User: A phenylalanine sits midway along one of this target's beta strands. What is the protein, and how does the starting binder meet it?

Expert: The target is an autotransporter-associated beta strand repeat-containing protein from Paraburkholderia, possibly a single domain of it.

Target: LNDFAQTANSLSGAGAINLGSLATTVLTASNSATNTTFSGTISGAGNLTKTGTGALTLSGVNTYTGGTTLSAGTLVATNGSALGTGGIGNSAALQLDFASNDTLANTLSGTGSLTKSGAGVATLSAAGSGEGAVSVDTGTLQFSQSGAFNAAGYT

Starting minibinder, 88 residues: DEEEEEEEGELELTGKISGKKVELRFSLSKAKDSEFGRFTFRVEDHDASDKAKVQKVIDLALKAFKDPFNPNSPPFKELEALMKSLSQ

This is the structural model for those sequences.
């Protein structure tokens, strides 16, 4: 009863979206051929899944914990908290369009591309920054990596 | 308790493509029982015709950074050679 999958044809506007109390809850936003921005908040334990060929921009500060699945098109995060706190599975195009310096602390996996844009310095602080192509349109992209050298037995 | 000197390696590589910079910085800091690596790309607003060259720099730099992070590795030495070849 508390598990559900929901699909929105596109996600836009503002407001509050609560992904419930169960990590198995999934909201699928499909932005087929349409570019939209959602500036509201997304909270709860569930997952956000992006499909469709268009771009979805998340510009709010989001707290959902179930992670993000990017299956098609472009997902644009405009700040380091735009994708909640769970891991990001990127199979398409992730864009970090930060206007101010910020840090993306989410784990990032998958073979999709990563593009840094915007005027701010984007810092990726989690181990495992994915396997896809990386591009920087302008400015600074920084990877910080800690603990990985110690995990391999380095001193 | 112990004063363990931070062994800090910092290396900047700069190349120019049509007069605009691509800058890379690797830093490694060693604290008591951990090591921290940081890798920074800085690119200027390159013309579209130069983006493929910029992308080659980024691709090679990521190879040198991701696995393993080692500024003396063969991928890093290749990166150094590429960066040196990038001049007017």
């Amino acid at each position: 009863l508390n598990d559900f999958a929901q699909t929105a044809n596109s996600l836009s506007g503002a407001g509050a979206i609560n992904l419930g109390s169960l990590a198995t809850t999934v909201l699928t936003a499909s932005n087929s051929a349409t570019n939209t921005t959602f500036s509201g908040t997304i909270s709860g334990a569930g997952n956000l899944t992006k499909t469709g060929t268009g771009a979805l921009t998340l510009s709010g500060v989001n707290t959902y914990t179930g992670g993000t699945t990017l299956s098609a098109g472009t997902l644009v995060a405009t700040n380091g908290s735009a994708l909640g706190t769970g891991g990001i599975g990127n199979s398409a195009a992730l864009q970090l369009d930060f206007a101010s310096n910020d840090t993306l602390a989410n784990t990032l996996s998958g073979t999709g591309s990563l593009t840094k844009s915007g005027a701010g310095v984007a810092t990726l602080s989690a181990a495992g920054s994915g396997e896809g192509a990386v591009s920087v349109d302008t400015g600074t992209l920084q990877f910080s990596q800690s603990g990985a050298f110690n995990a391999a037995g380095y001193t | 308790d112990e004063e363990e000197e931070e062994e800090e390696g910092e290396l900047e590589l700069t190349g120019k493509i049509s007069g605009k910079k691509v800058e890379l910085r690797f830093s490694l800091s060693k604290a008591k029982d951990s090591e921290f690596g940081r890798f920074t790309f800085r690119v200027e607003d390159h013309d579209a015709s130069d983006k493929a060259k910029v992308q080659k720099v980024i691709d090679l730099a990521l190879k040198a950074f991701k696995d393993p992070f080692n500024p003396n590795s063969p991928p890093f030495k290749e990166l150094e050679a590429l960066m040196k070849s990038l001049s007017q």

The binder's third strand pairs backbone to backbone with the target strand carrying that phenylalanine, Phe143, while its first helix lies against the target's Val134, Ser135 and Val136. All structures and outcomes here are computed, with binding judged from predicted interfaces rather than measured.

User: What does E35V/F41W/D59T do?

Expert: It is expected to hurt badly. In the starting binder, Phe41 on the third strand rests against the target's Val136 and bonds through its backbone to Leu141, while Glu35 and the helix's Asp59 only graze the target. The mutant cannot be placed with confidence. Tryptophan may be too bulky, but any of the three mutations could be responsible.

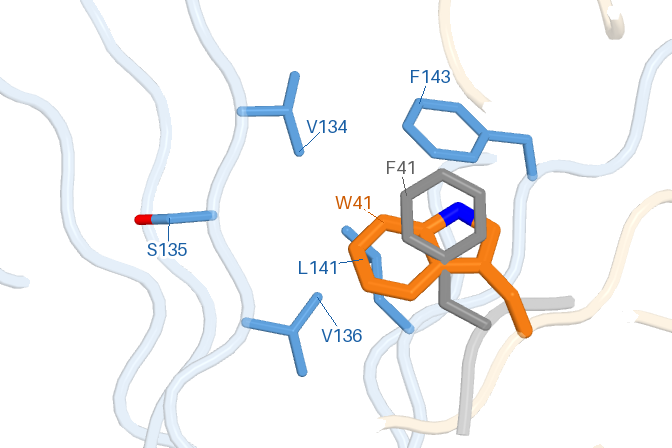
F41W laid onto the earlier pose near Val136, Leu141 and Phe143, with the old side chain gray, the new one orange and target residues blue. Only one of the repeated predictions is pictured each time, with dashes for its possible hydrogen bonds; the text follows the consensus of the predictions, so the two can differ.

User: And V43Q, in the loop after that strand?

Expert: By the model, it is less likely to bind. The binder's Val43 touches the target's Val136 and Thr138 and makes a backbone hydrogen bond to Gly139. Glutamine yields no reliable pose, perhaps because this spot suits a compact, nonpolar side chain.

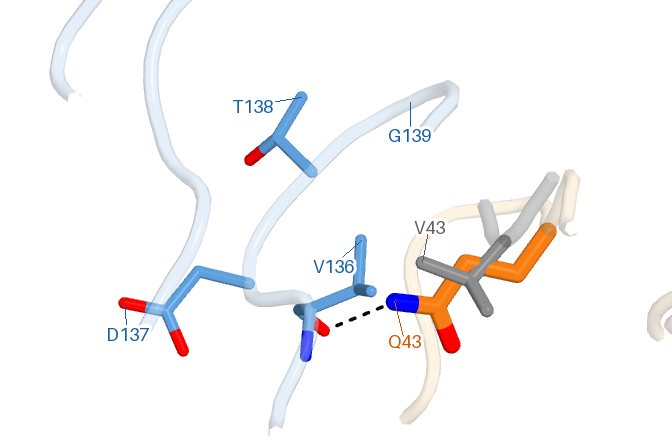
V43Q beside the target's Val136, Thr138 and Gly139.

User: What about F41I alone?

Expert: This is expected to help, and it becomes the best design so far. Isoleucine keeps both contacts with the target's Val136 and Leu141, and the binder's Phe26 now reaches the target's Phe149. Beta-branched residues favor strands, which may contribute, though the local contacts don't explain the gain.

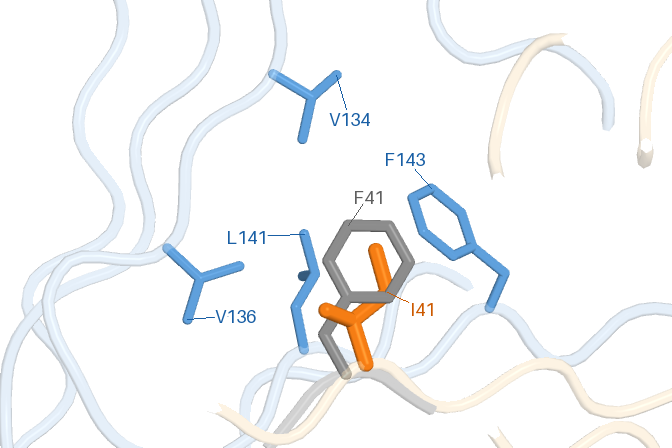
F41I with the target's Val136, Leu141 and Phe143.

User: On top of that, how does F36E/F39L/T40Y fare?

Expert: The model makes it less likely to bind, so it is dropped. All three lie on the pairing strand. The binder's Phe36 covers the target's Ser144 through Ser146, whereas glutamate only hydrogen-bonds to Ser144. Leu39 holds the target's Phe143 but loses Phe149, and Tyr40 trades threonine's hydrogen bond to Gln142 for packing against Thr140 and Gln142. Any of these losses could matter.

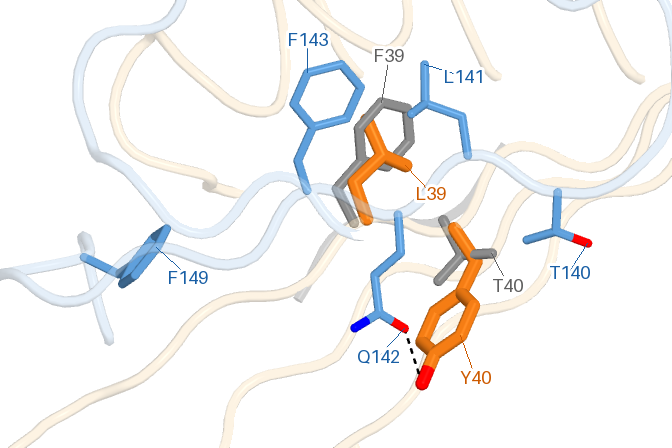
F39L and T40Y facing the target's Thr140, Gln142, Phe143 and Phe149.

User: What happens with E35A/I41Y/D59E?

Expert: It is far more likely to bind, by the model, and is now the best design so far. The binder's Ala35 keeps its backbone bond to the target's Gly147 and adds contact with Phe149. Tyr41 meets Val136 and Leu141 as isoleucine does, and Glu59 has no lasting contact. Elsewhere, the binder's His46 gains a backbone bond to the target's Asp137, although Val43 lets go of Val136. The extended pairing may explain the gain, but no single mutation can take the credit.

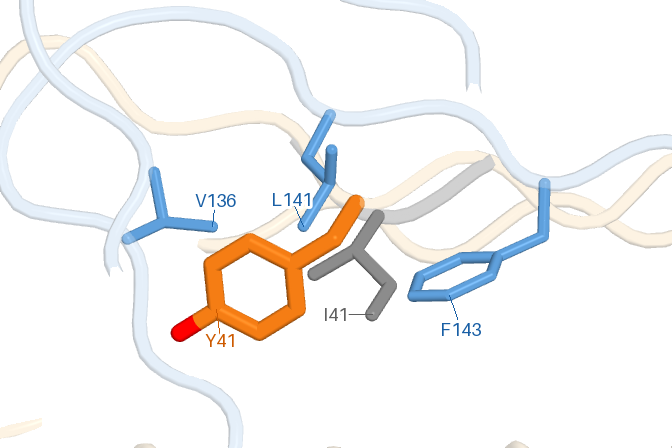
I41Y near the target's Val136, Leu141 and Phe143.

User: And adding G37L/R42K?

Expert: The pair is expected to help, and both carry forward into the best design so far. The binder's Leu37 keeps glycine's backbone bond to the target's Gln145, and Lys42, like arginine, only brushes Gly139 and Thr140. The binder's Arg38 moves its hydrogen bond from Gln142 to Ser144. Replacing a flexible glycine plausibly steadies the strand, though neither mutation is tested alone.

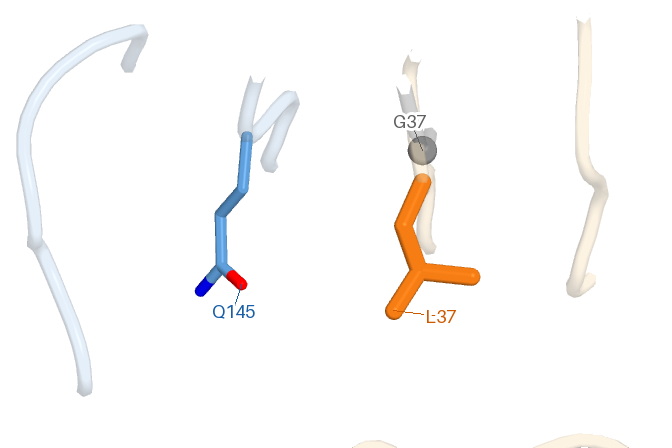
G37L opposite the target's Gln145.

User: What does F39L/V43T/F65R do?

Expert: A great deal of harm is expected. The binder slips along the target strand, so Leu39 pairs with Leu141 instead of Phe143, and Thr43 loses the backbone bond to Gly139. On the helix, Phe65 rests on the target's Gln145, whereas arginine bonds to the backbone of Ala126 and leans on Phe143. These new contacts apparently cannot replace the original strand alignment.

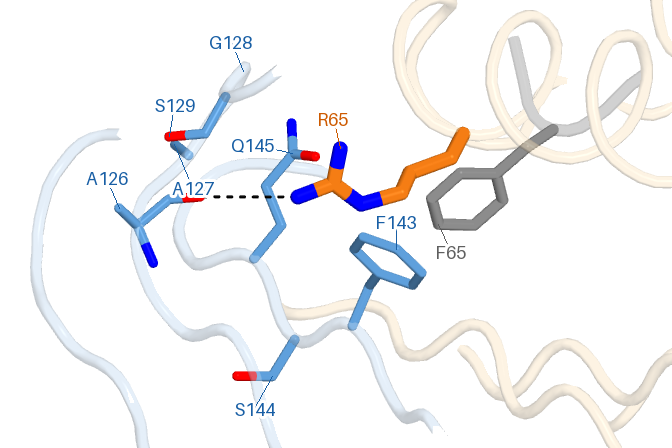
F65R among the target's Ala126, Phe143 and Gln145.

User: How about T40M?

Expert: This mutant is less likely to bind, by the model. The binder's Thr40 hydrogen-bonds to the target's Gln142, while methionine only skims Gly139 and Thr140. Tyrosine loses the same bond, which suggests that a short side chain with a hydroxyl suits this position.

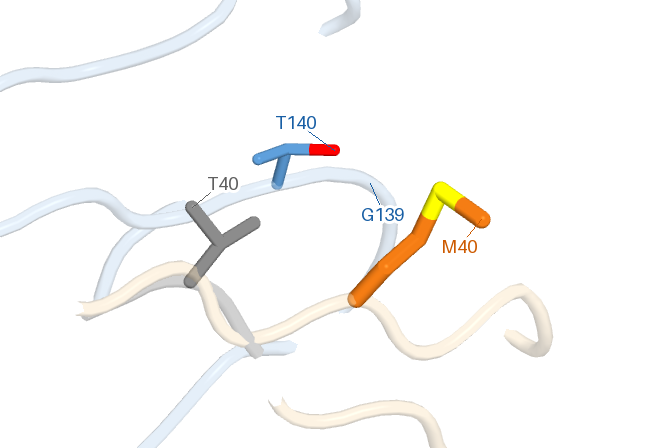
T40M near the target's Gly139 and Thr140, with the old binder laid onto the new pose.

User: And K30F/F36L/V43Y?

Expert: Together they are expected to hurt severely. On the binder's second strand, Phe30 contacts the target's Phe149 just as lysine does. Leu36 leaves Ser146 for Gln142 and Ser144, and Tyr43 loses the backbone bond to Gly139, as does the binder's neighboring Glu44. The loop seems to come loose, but the blame cannot be assigned to one mutation.

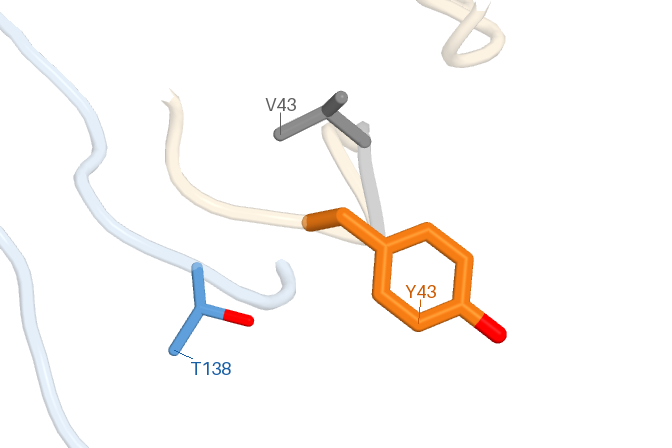
V43Y by the target's Thr138, with the old binder laid onto the new pose.

User: What comes of E8D/K42R/K51Q?

Expert: Binding becomes much less likely, by the model. The binder's Lys51, on the helix, hydrogen-bonds to the target's Thr115 and lies against Ser135, and the shorter, uncharged glutamine keeps little of that. Positions 8, on the first strand, and 42 hardly meet the target either way. The pairing also slips, with the binder's Leu37 moving from Gln145 to Phe143. Losing the lysine is a plausible cause, though it is not isolated.

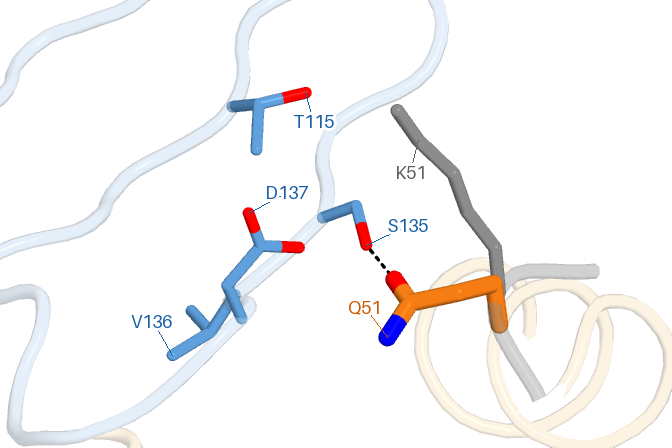
K51Q with the target's Thr115, Ser135 and Asp137.

User: What about F36K/K42T?

Expert: This is expected to hurt considerably. The binder's Lys36 still reaches the target's Ser146, and Thr42 gains a hydrogen bond to Thr140. But the binder shifts, and its Thr40, Glu44 and His46 lose their bonds to the target's Gln142, Gly139 and Asp137. One new bond seems poor compensation.

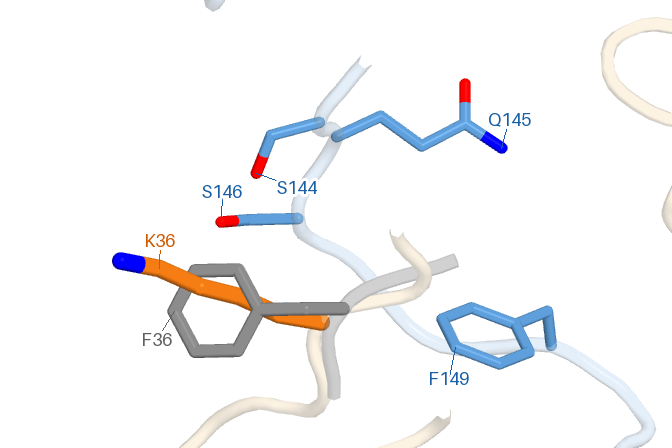
F36K near the target's Ser144, Gln145 and Ser146.

User: And F39L by itself?

Expert: It is expected to make little difference, so phenylalanine stays. The binder's Leu39 preserves both the backbone bond and the packing with the target's Phe143. An aromatic ring appears unnecessary here, which suggests that the earlier losses involving F39L owe more to the accompanying mutations.

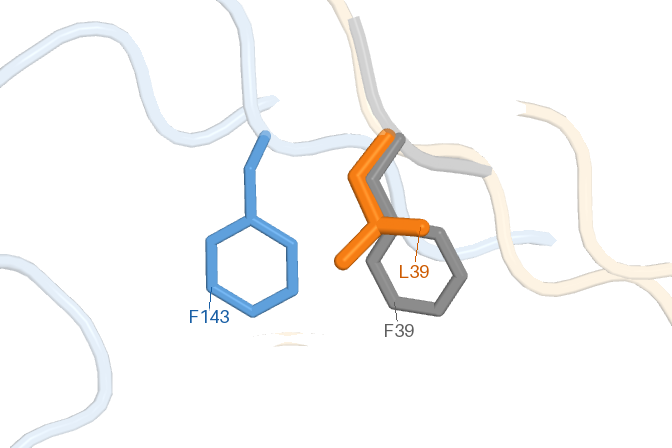
F39L against the target's Phe143.

User: How does A35L/Y41F turn out?

Expert: The model rates it far less likely to bind. The binder's Leu35 keeps the bond to the target's Gly147 and touches Phe149. Phe41 still pairs with Leu141 but loses Val136, and the binder's Glu44, His46 and Lys51 all lose hydrogen bonds. Either the added bulk at 35 or the missing hydroxyl at 41 could be at fault, though no specific bond from that hydroxyl is evident.

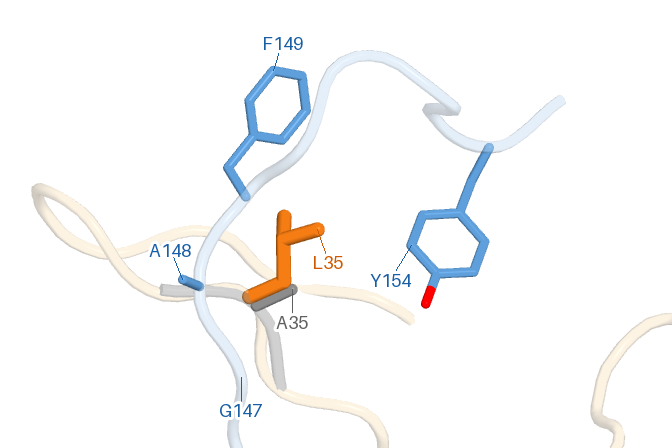
A35L beside the target's Gly147, Phe149 and Tyr154.

User: What does F36S do?

Expert: Even alone, it is expected to hurt greatly. The binder's Phe36 lies on the target's Ser146, but serine ends up by Gln142 and Ser144. The strand slides, breaking the binder's backbone bonds from Ala35 to Gly147 and Leu37 to Gln145. The broad ring probably helps hold the alignment, consistent with glutamate, leucine and lysine also appearing only in poorer mutants.

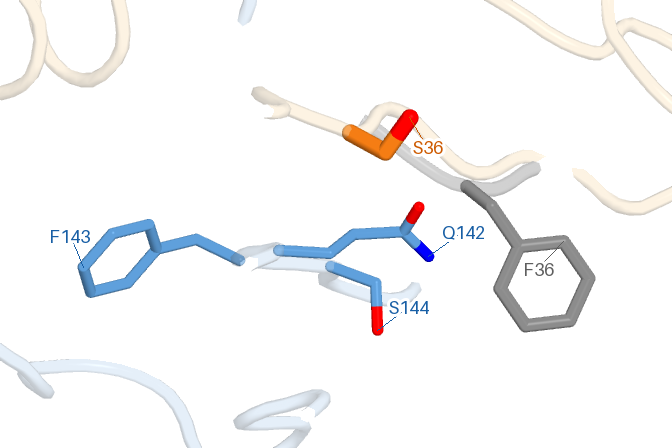
F36S near the target's Gln142 and Ser144, with the old binder laid onto the new pose.

User: And L28T/F39P/H46Q?

Expert: It is much less likely to bind, by the model, and no dependable pose emerges. Beforehand, the binder's Leu28, on the second strand, touches the target's Tyr154, while Phe39 and His46 make backbone bonds to Phe143 and Asp137. Proline lacks the amide hydrogen used in strand pairing, making it the likeliest culprit, though the other two may contribute.

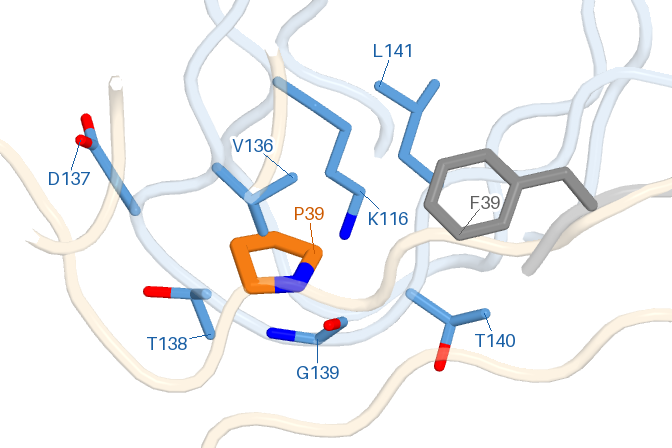
F39P laid onto the earlier pose, with the target's Val136, Thr140 and Leu141.

User: Which design is best overall?

Expert: The one carrying E35A/G37L/F41Y/R42K/D59E relative to the start. It is far more likely to bind than the starting design, by the model, and its predicted interface is confident.

Final sequence: DEEEEEEEGELELTGKISGKKVELRFSLSKAKDSAFLRFTYKVEDHDASDKAKVQKVIELALKAFKDPFNPNSPPFKELEALMKSLSQ

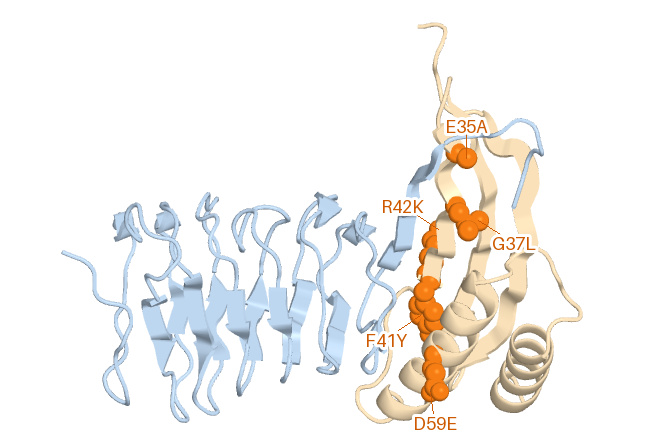
The whole final complex, with the target pale blue, the binder pale orange and side chains that differ from the start as orange spheres.

User: So what does this target want from a binder?

Expert: The predictions favor a well-aligned partner strand, with binder positions 35, 37, 39 and 41 bonding to the backbones of the target's Gly147, Gln145, Phe143 and Leu141, and the following loop holding Gly139 and Asp137.

On the binder, they most directly favor phenylalanine at 36 over the target's Ser146, threonine at 40 for Gln142, and valine at 43. Position 39 accepts phenylalanine or leucine against Phe143. At 41, beside Val136, isoleucine is preferred to phenylalanine, and tyrosine features in the best combination, along with Ala35 and Leu37. The binder's Arg38 bonds to Ser144, while its helix supplies Lys51 for Thr115 and the nonpolar Ile58, Leu62 and Phe65 for Val134, Phe143 and Gln145.

The predictions argue against serine at 36, methionine at 40, glutamine at 43 and, less directly, proline in the strand or tryptophan at 41. Above all, they disfavor mutations that slide the strand or loosen the loop, even when new contacts appear.